Client: The target is a DUF523 domain-containing protein: MSDTFHHAANESAGSPRDRVVILAHCIMNQSTRARWEGGGATRTEGAVEEIITPLLEHGVGIIQMECPEQTLYGNPRPPRSRDDYDTPEFKEKCREIAVRAMQTIENSTPEVIAALGFEGSPSCGVERTTRTIKGSRAESPGEGHLIEALRQEMREKGLDTPIIGVGLREGEMSIALGKLETLLKG

The starting minibinder is: NEEEDEEIIKLMLDTVEYYIGKFEELLEELKESDNPELILKIMGDEADYFIEDLKFLIEIYKKDQ

Co-folded model of the target and the binder:
Amino acid sequence: MSDTFHHAANESAGSPRDRVVILAHCIMNQSTRARWEGGGATRTEGAVEEIITPLLEHGVGIIQMECPEQTLYGNPRPPRSRDDYDTPEFKEKCREIAVRAMQTIENSTPEVIAALGFEGSPSCGVERTTRTIKGSRAESPGEGHLIEALRQEMREKGLDTPIIGVGLREGEMSIALGKLETLLKG
Amino acid sequence: NEEEDEEIIKLMLDTVEYYIGKFEELLEELKESDNPELILKIMGDEADYFIEDLKFLIEIYKKDQ
Repeated sequence: MSDTFHHAANESAGSPRDRVVILAHCIMNQSTRARWEGGGATRTEGAVEEIITPLLEHGVGIIQMECPEQTLYGNPRPPRSRDDYDTPEFKEKCREIAVRAMQTIENSTPEVIAALGFEGSPSCGVERTTRTIKGSRAESPGEGHLIEALRQEMREKGLDTPIIGVGLREGEMSIALGKLETLLKG
Repeated sequence: NEEEDEEIIKLMLDTVEYYIGKFEELLEELKESDNPELILKIMGDEADYFIEDLKFLIEIYKKDQ
């Protein structure tokens, strides 16, 4: 039935379909990031507009995931590393959040064109996370716990949706925007 | 100890591979860019992060000596 409608409505070309992205919570609301005493990365307010604006302009729906750190530990909260969150309780929360994201789309069957993580995050990093290395916190290559859970749930649903790391380093932002532009044009 | 040294060396290798990947992606952007000066600045920023990360890992490795 849906294919017949699209075929009839779009004989000259394909039109945007029901498309969604899955979004790390803080991309939509930077106020939920852990707070440093003494400063650090920008964690003040608002959405990452560079990412949100093109999604809205292309009519893409947004599934904002719950933030497991805020849910379990509140806001404000001190920053913690991926190693600090490596507990059964935190990982189970991440699994529950990923399951709910999949359930949100299950009966509507929209095309999930990407999932967007947030680089540096112990929960939501895609290529860069924060670790504890010999008692010191440092950024390190790696994947956050929620992204691991989401990737597992996508595999179980037969989705090979790309997972893109959005970061506030200009290089990460530039690369993410390029990848997103390509996907939005497809 | 040998196990800790091996873990740190693996992390050093992972870090180098990570930045090689970033530079390869930025090189592709540079080839297509209407603003190559911005891409070169971004590559410089990534190089600074790379140096900082390697210095940190070298320091951690030395503390275990």

Consultant: Every structure and outcome here reflects a computer prediction of the interface, not a laboratory measurement.

Client: Does alanine in place of the binder's Glu46 confer improved recognition of the target?

Consultant: No, predicted recognition worsens sharply. Glu46 only grazes the target's Arg169, Gly171 and Glu172, yet without it the binder cannot be placed reliably. Such light contacts do not explain so large a loss. The starting design remains the template, the best design so far, on which each variant is built.

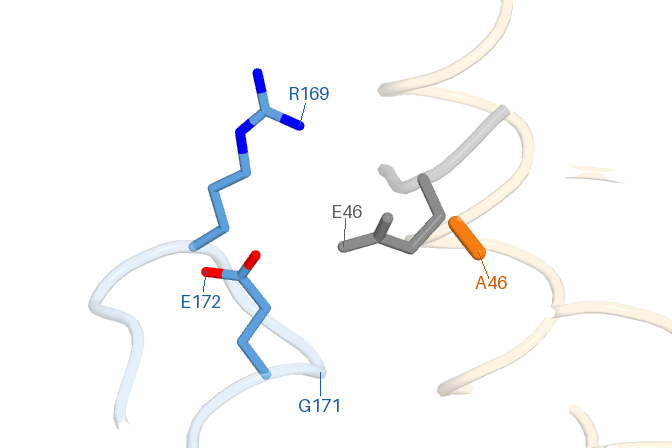
Alanine in place of Glu46 near the target's Arg169, Gly171 and Glu172, with the old side chain gray, the new one orange and target residues blue. The close-ups each come from a single predicted structure, whose polar contacts are dashed; the text goes by what most predictions agree on, which may be fewer bonds.

Client: Does histidine in place of Ile42 reduce the binder's affinity for the target?

Consultant: Yes, predicted affinity seems to decrease. Isoleucine rests against the target's loop residue Glu170. Histidine keeps that contact and adds neighboring Gly171, while the binder's Asp45 no longer sits near the like charge of Glu170. These apparent gains leave the decline unexplained. Ile42 stays.

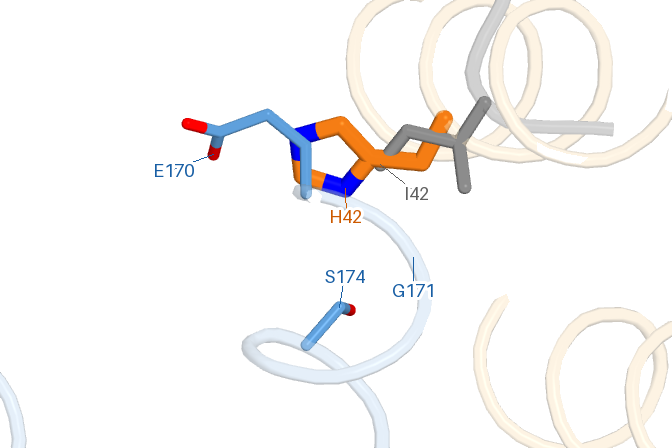
Histidine in place of Ile42, with the target's Glu170, Gly171 and Ser174.

Client: Should I expect aspartate in place of both Glu4 and Glu25 to boost binding?

Consultant: No, expect a decline. Aspartate has the same charge but is one carbon shorter. Asp4 still forms a salt bridge with the target's Lys134, whereas Asp25 loses the bridge to the target's Lys179 and most of the contact with its Ile175. Lost reach at position 25 may be responsible, but the substitutions come together. Neither is kept.

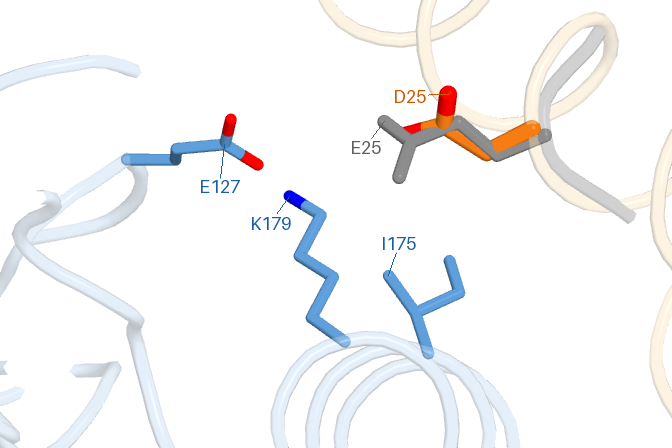
Aspartate in place of Glu25, with the target's Glu127, Ile175 and Lys179.

Client: Does methionine in place of Leu26 confer improved recognition?

Consultant: No, modelled recognition worsens. Both side chains lie against Ile175 on a target helix, so the contacts offer no clear reason. Perhaps the more flexible methionine costs more to hold still. The template keeps leucine.

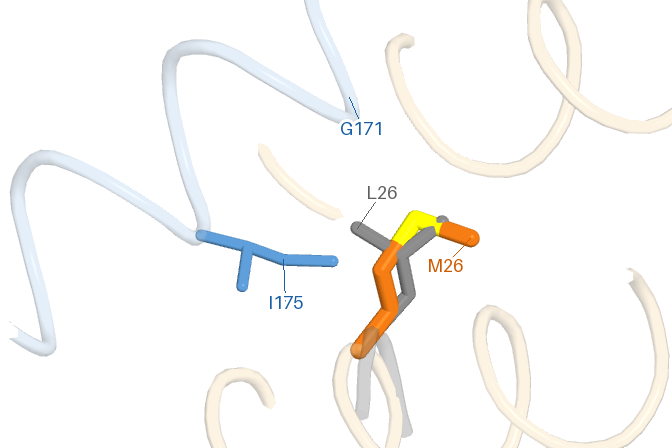
Methionine in place of Leu26, with the target's Gly171 and Ile175.

Client: Does histidine in place of Tyr49 reduce affinity?

Consultant: No, predicted affinity seems to increase, and this variant becomes the template. Tyrosine, on the binder's second helix, leans on the target's Arg169. Histidine does too, but also touches adjacent Glu170 and hydrogen-bonds to its backbone, suggesting that a smaller polar ring suits this loop.

The whole binder also shifts. Its Asp5 takes over from Glu4 in the salt bridge to the target's Lys134, and its Glu7 pairs with the target's Arg131 and touches Ile133. The binder's Tyr18 loses a hydrogen bond to the target's Glu172, and its Glu25 leaves the target's Ile175.

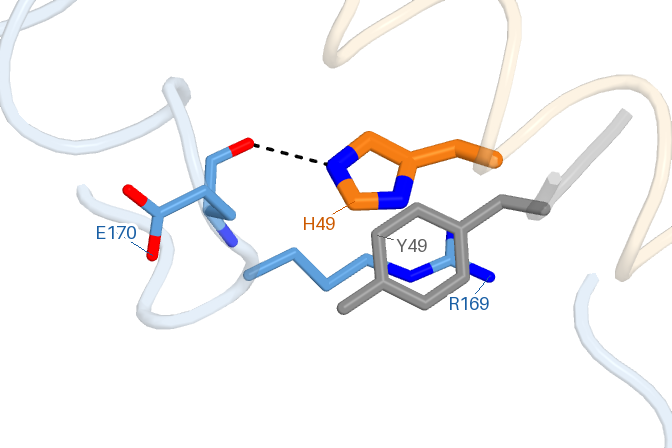
Histidine in place of Tyr49, with the target's Arg169 and Glu170.

Client: Should I expect glutamate in place of Ile42 to boost binding?

Consultant: No, a decline is predicted. In the shifted pose, Ile42 sits against the target's Ser174 and Ile175. Glutamate keeps both contacts and adds a hydrogen bond to the serine, but the binder's Asp53 loses the target's Glu139, and its Ile60 loses the target's Ile133 and Ser136. With histidine also unfavorable, this position appears to prefer a nonpolar side chain. Isoleucine is retained.

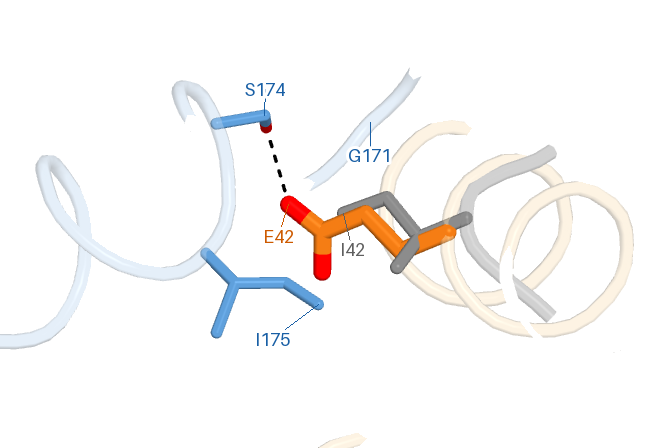
Glutamate in place of Ile42, with the target's Gly171, Ser174 and Ile175.

Client: Do arginine in place of Asp45 and tyrosine in place of Ile60 improve recognition?

Consultant: No, computed recognition is far worse, and both are dropped. In the template, Asp45 contacts the target's Glu170 and Gly171, and Ile60 fits against the target's Ile133, Lys134 and Ser136. The variant has no dependable bound arrangement. Arginine might seem a natural partner for Glu170, but either larger side chain could disturb the fit, and their effects cannot be separated.

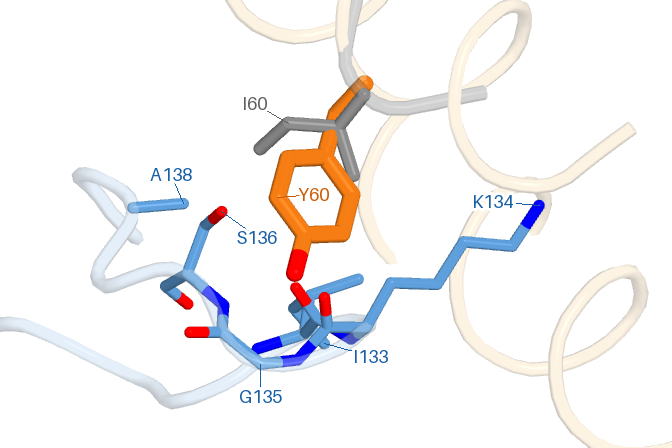
Tyrosine in place of Ile60, overlaid on the template's pose, with the target's Ile133, Lys134 and Ser136.

Client: Does tryptophan in place of Tyr18 reduce the binder's affinity?

Consultant: Yes, predicted affinity seems to fall steeply. Tyr18, on the first helix, lies against the target's Glu127 and Pro141. With tryptophan, the binder's placement becomes uncertain. An aromatic ring alone is apparently not enough, and tyrosine's size or hydroxyl may matter. The template is unchanged.

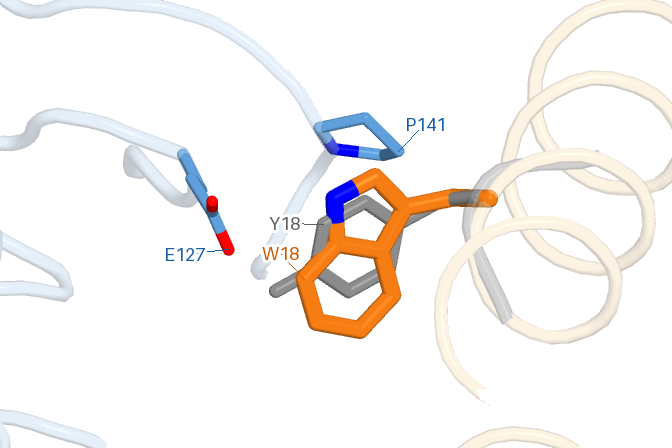
Tryptophan in place of Tyr18, with the target's Glu127 and Pro141.

Client: Should I expect arginine in place of Tyr18 to boost binding?

Consultant: No, expect a large decline. Arginine could in principle pair with the target's Glu127, but no convincing complex emerges. Together with the tryptophan result, this suggests that the surface at Glu127 and Pro141 suits tyrosine's particular shape. Tyr18 stays.

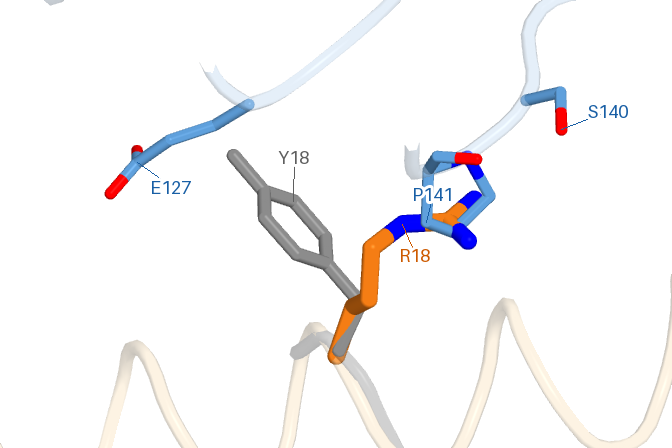
Arginine in place of Tyr18, overlaid on the template's pose, with the target's Glu127, Ser140 and Pro141.

Client: Does alanine in place of Glu4 confer improved recognition?

Consultant: No, predicted recognition worsens, so Glu4 remains. Alanine still touches the target's Lys134, but the binder's Asp53 and Ile60 lose contact with the target's Glu139 and Ile133, respectively. A long acidic side chain near the lysine may help seat the binder even without a salt bridge.

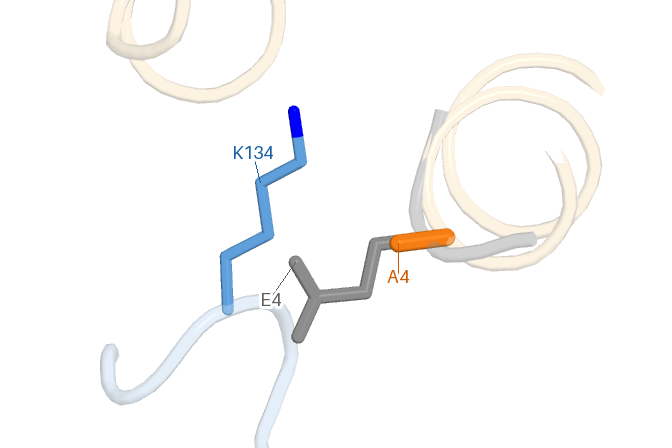
Alanine in place of Glu4, with the target's Lys134.

Client: Does methionine in place of Leu11 reduce affinity for the target?

Consultant: No, modelled affinity seems to increase. Leucine contacts Ile133 and Ser140 on the target's strands, and methionine keeps Ile133 while trading Ser140 for Arg131. Its unbranched chain may lie more easily along the arginine's hydrocarbon stem. The binder's Tyr18 also gains a hydrogen bond to the target's Glu127, and its Glu25 is no longer near that like charge, although its Lys63 loses a hydrogen bond to the target's Ser136. Met11 joins the template.

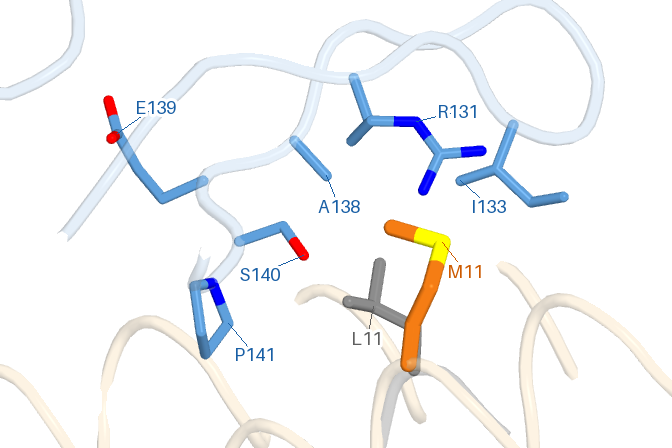
Methionine in place of Leu11, with the target's Arg131, Ile133 and Ser140.

Client: Should I expect alanine in place of Leu40 and valine in place of Phe56 to boost binding?

Consultant: Yes, the predictions make a boost likely, and both are carried forward. Position 40 has no lasting contact with the target either way. Phe56 touches the target's Ser136 and Ala138, and valine only Ala138. Meanwhile the binder's Leu57 reaches that alanine, its Lys63 regains the hydrogen bond to that serine, and its Glu4 meets the target's Ile133. Less bulk may let the helix settle better, but neither substitution can be credited alone.

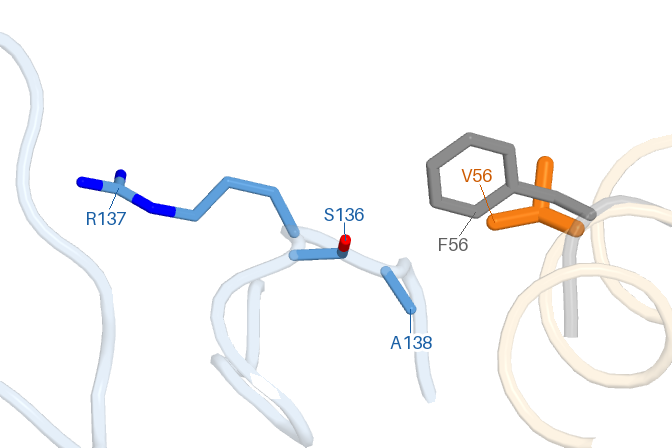
Valine in place of Phe56, with the target's Ser136, Arg137 and Ala138.

Client: Do valine in place of Ile8 and isoleucine in place of Met12 improve recognition?

Consultant: No; predicted recognition is essentially unaffected. Valine covers the target's Ile133 and Lys134 as Ile8 does, and neither residue at position 12 engages the target consistently. New backbone hydrogen bonds from the binder's Ile60, Tyr61 and Lys63 to the target's Lys134 bring no evident benefit. The template stays as it is.

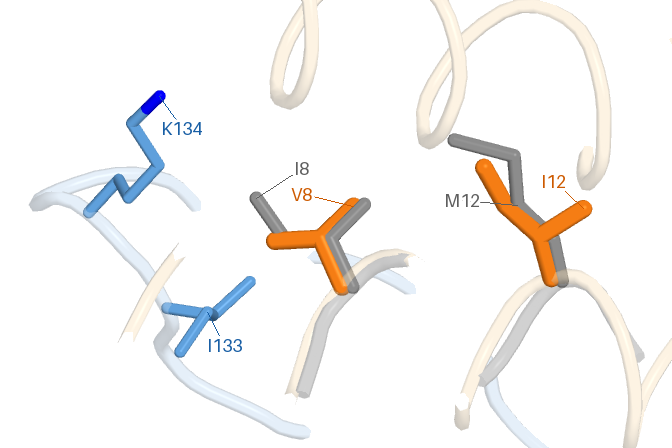
Valine in place of Ile8 and isoleucine in place of Met12, with the target's Ile133 and Lys134.

Client: Do serine in place of Glu46 and proline in place of Leu57 reduce affinity?

Consultant: Yes, computed affinity seems to decrease greatly. Glu46 now rests on the target's Ile175, and Leu57 on the target's Ala138. Both contacts vanish, as does the hydrogen bond from the binder's Asp45 to the backbone of the target's Gly171. Proline tends to break helices, but the earlier alanine result suggests that losing Glu46 could be costly by itself. Neither is adopted.

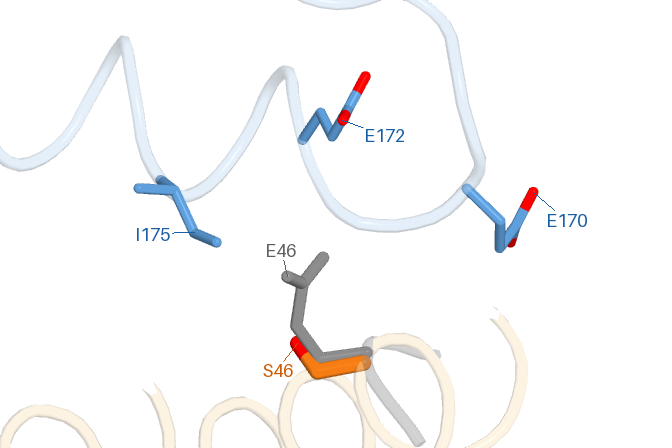
Serine in place of Glu46, with the target's Glu170, Glu172 and Ile175.

Client: Should I expect lysine in place of Val56 to boost binding?

Consultant: No, expect little change. Where valine sits against the target's Ala138, lysine merely brushes it and neighboring Arg137, and the binder's Leu57 loses its contact there too. Close packing on that alanine therefore seems dispensable. The template keeps valine.

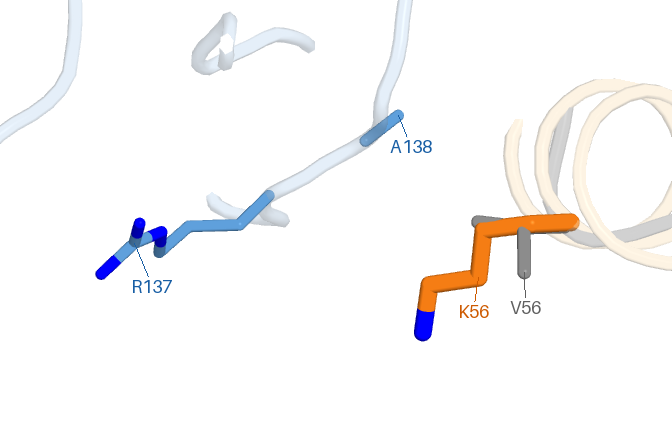
Lysine in place of Val56, with the target's Arg137 and Ala138.

Client: Do serine in place of Glu4 and glutamate in place of Asp53 confer improved recognition?

Consultant: No, predicted recognition worsens greatly. Serine keeps contact with the target's Lys134 but loses Ile133. Asp53 forms a salt bridge with the target's Arg169, whereas the longer glutamate pairs with the target's Arg128 and lies against its negatively charged Glu139. The binder's Tyr19 also loses its hydrogen bond to Arg169, although its His49 and Glu52 gain bonds to that arginine. Either substitution could be responsible, and neither is kept.

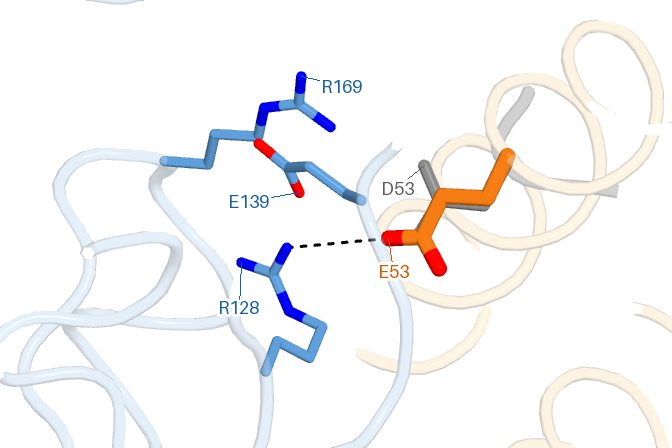
Glutamate in place of Asp53, with the target's Arg128, Glu139 and Arg169.

Client: Which design is best overall?

Consultant: The one with methionine in place of Leu11, alanine in place of Leu40, histidine in place of Tyr49 and valine in place of Phe56. It is predicted to bind far better than the starting design, with a confidently modelled interface. Its sequence is: NEEEDEEIIKMMLDTVEYYIGKFEELLEELKESDNPELIAKIMGDEADHFIEDLKVLIEIYKKDQ

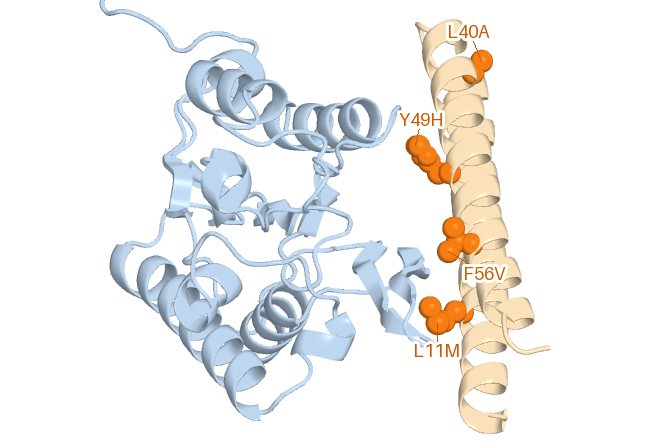
The whole final complex, with the target pale blue, the binder pale orange and the side chains that differ from the start as orange spheres.

Client: What does this target want from a binder?

Consultant: On the binder's first helix, the predictions favor tyrosine at 18 against the target's Glu127 and Pro141, and flexible, nonpolar methionine at 11 against its Arg131 and Ile133. Acidic residues at 4, 5 and 7 face the basic stretch from the target's Arg131 to Lys134, and either isoleucine or valine seems acceptable at 8.

On the second helix, they favor histidine at 49 for the target's Arg169 and Glu170, with isoleucine at 42 and glutamate at 46 by its Ile175. The binder's Asp45, Asp53 and Ile60 look worth keeping, though that evidence comes from paired substitutions. Position 56 accepts valine or lysine.

The predictions argue against tryptophan or arginine at 18, polar residues at 42, shorter side chains at 4 or 46, methionine at 26 and probably proline within the helix. An added hydrogen bond or salt bridge does not by itself improve predicted binding, so judge each substitution by what happens across the whole interface.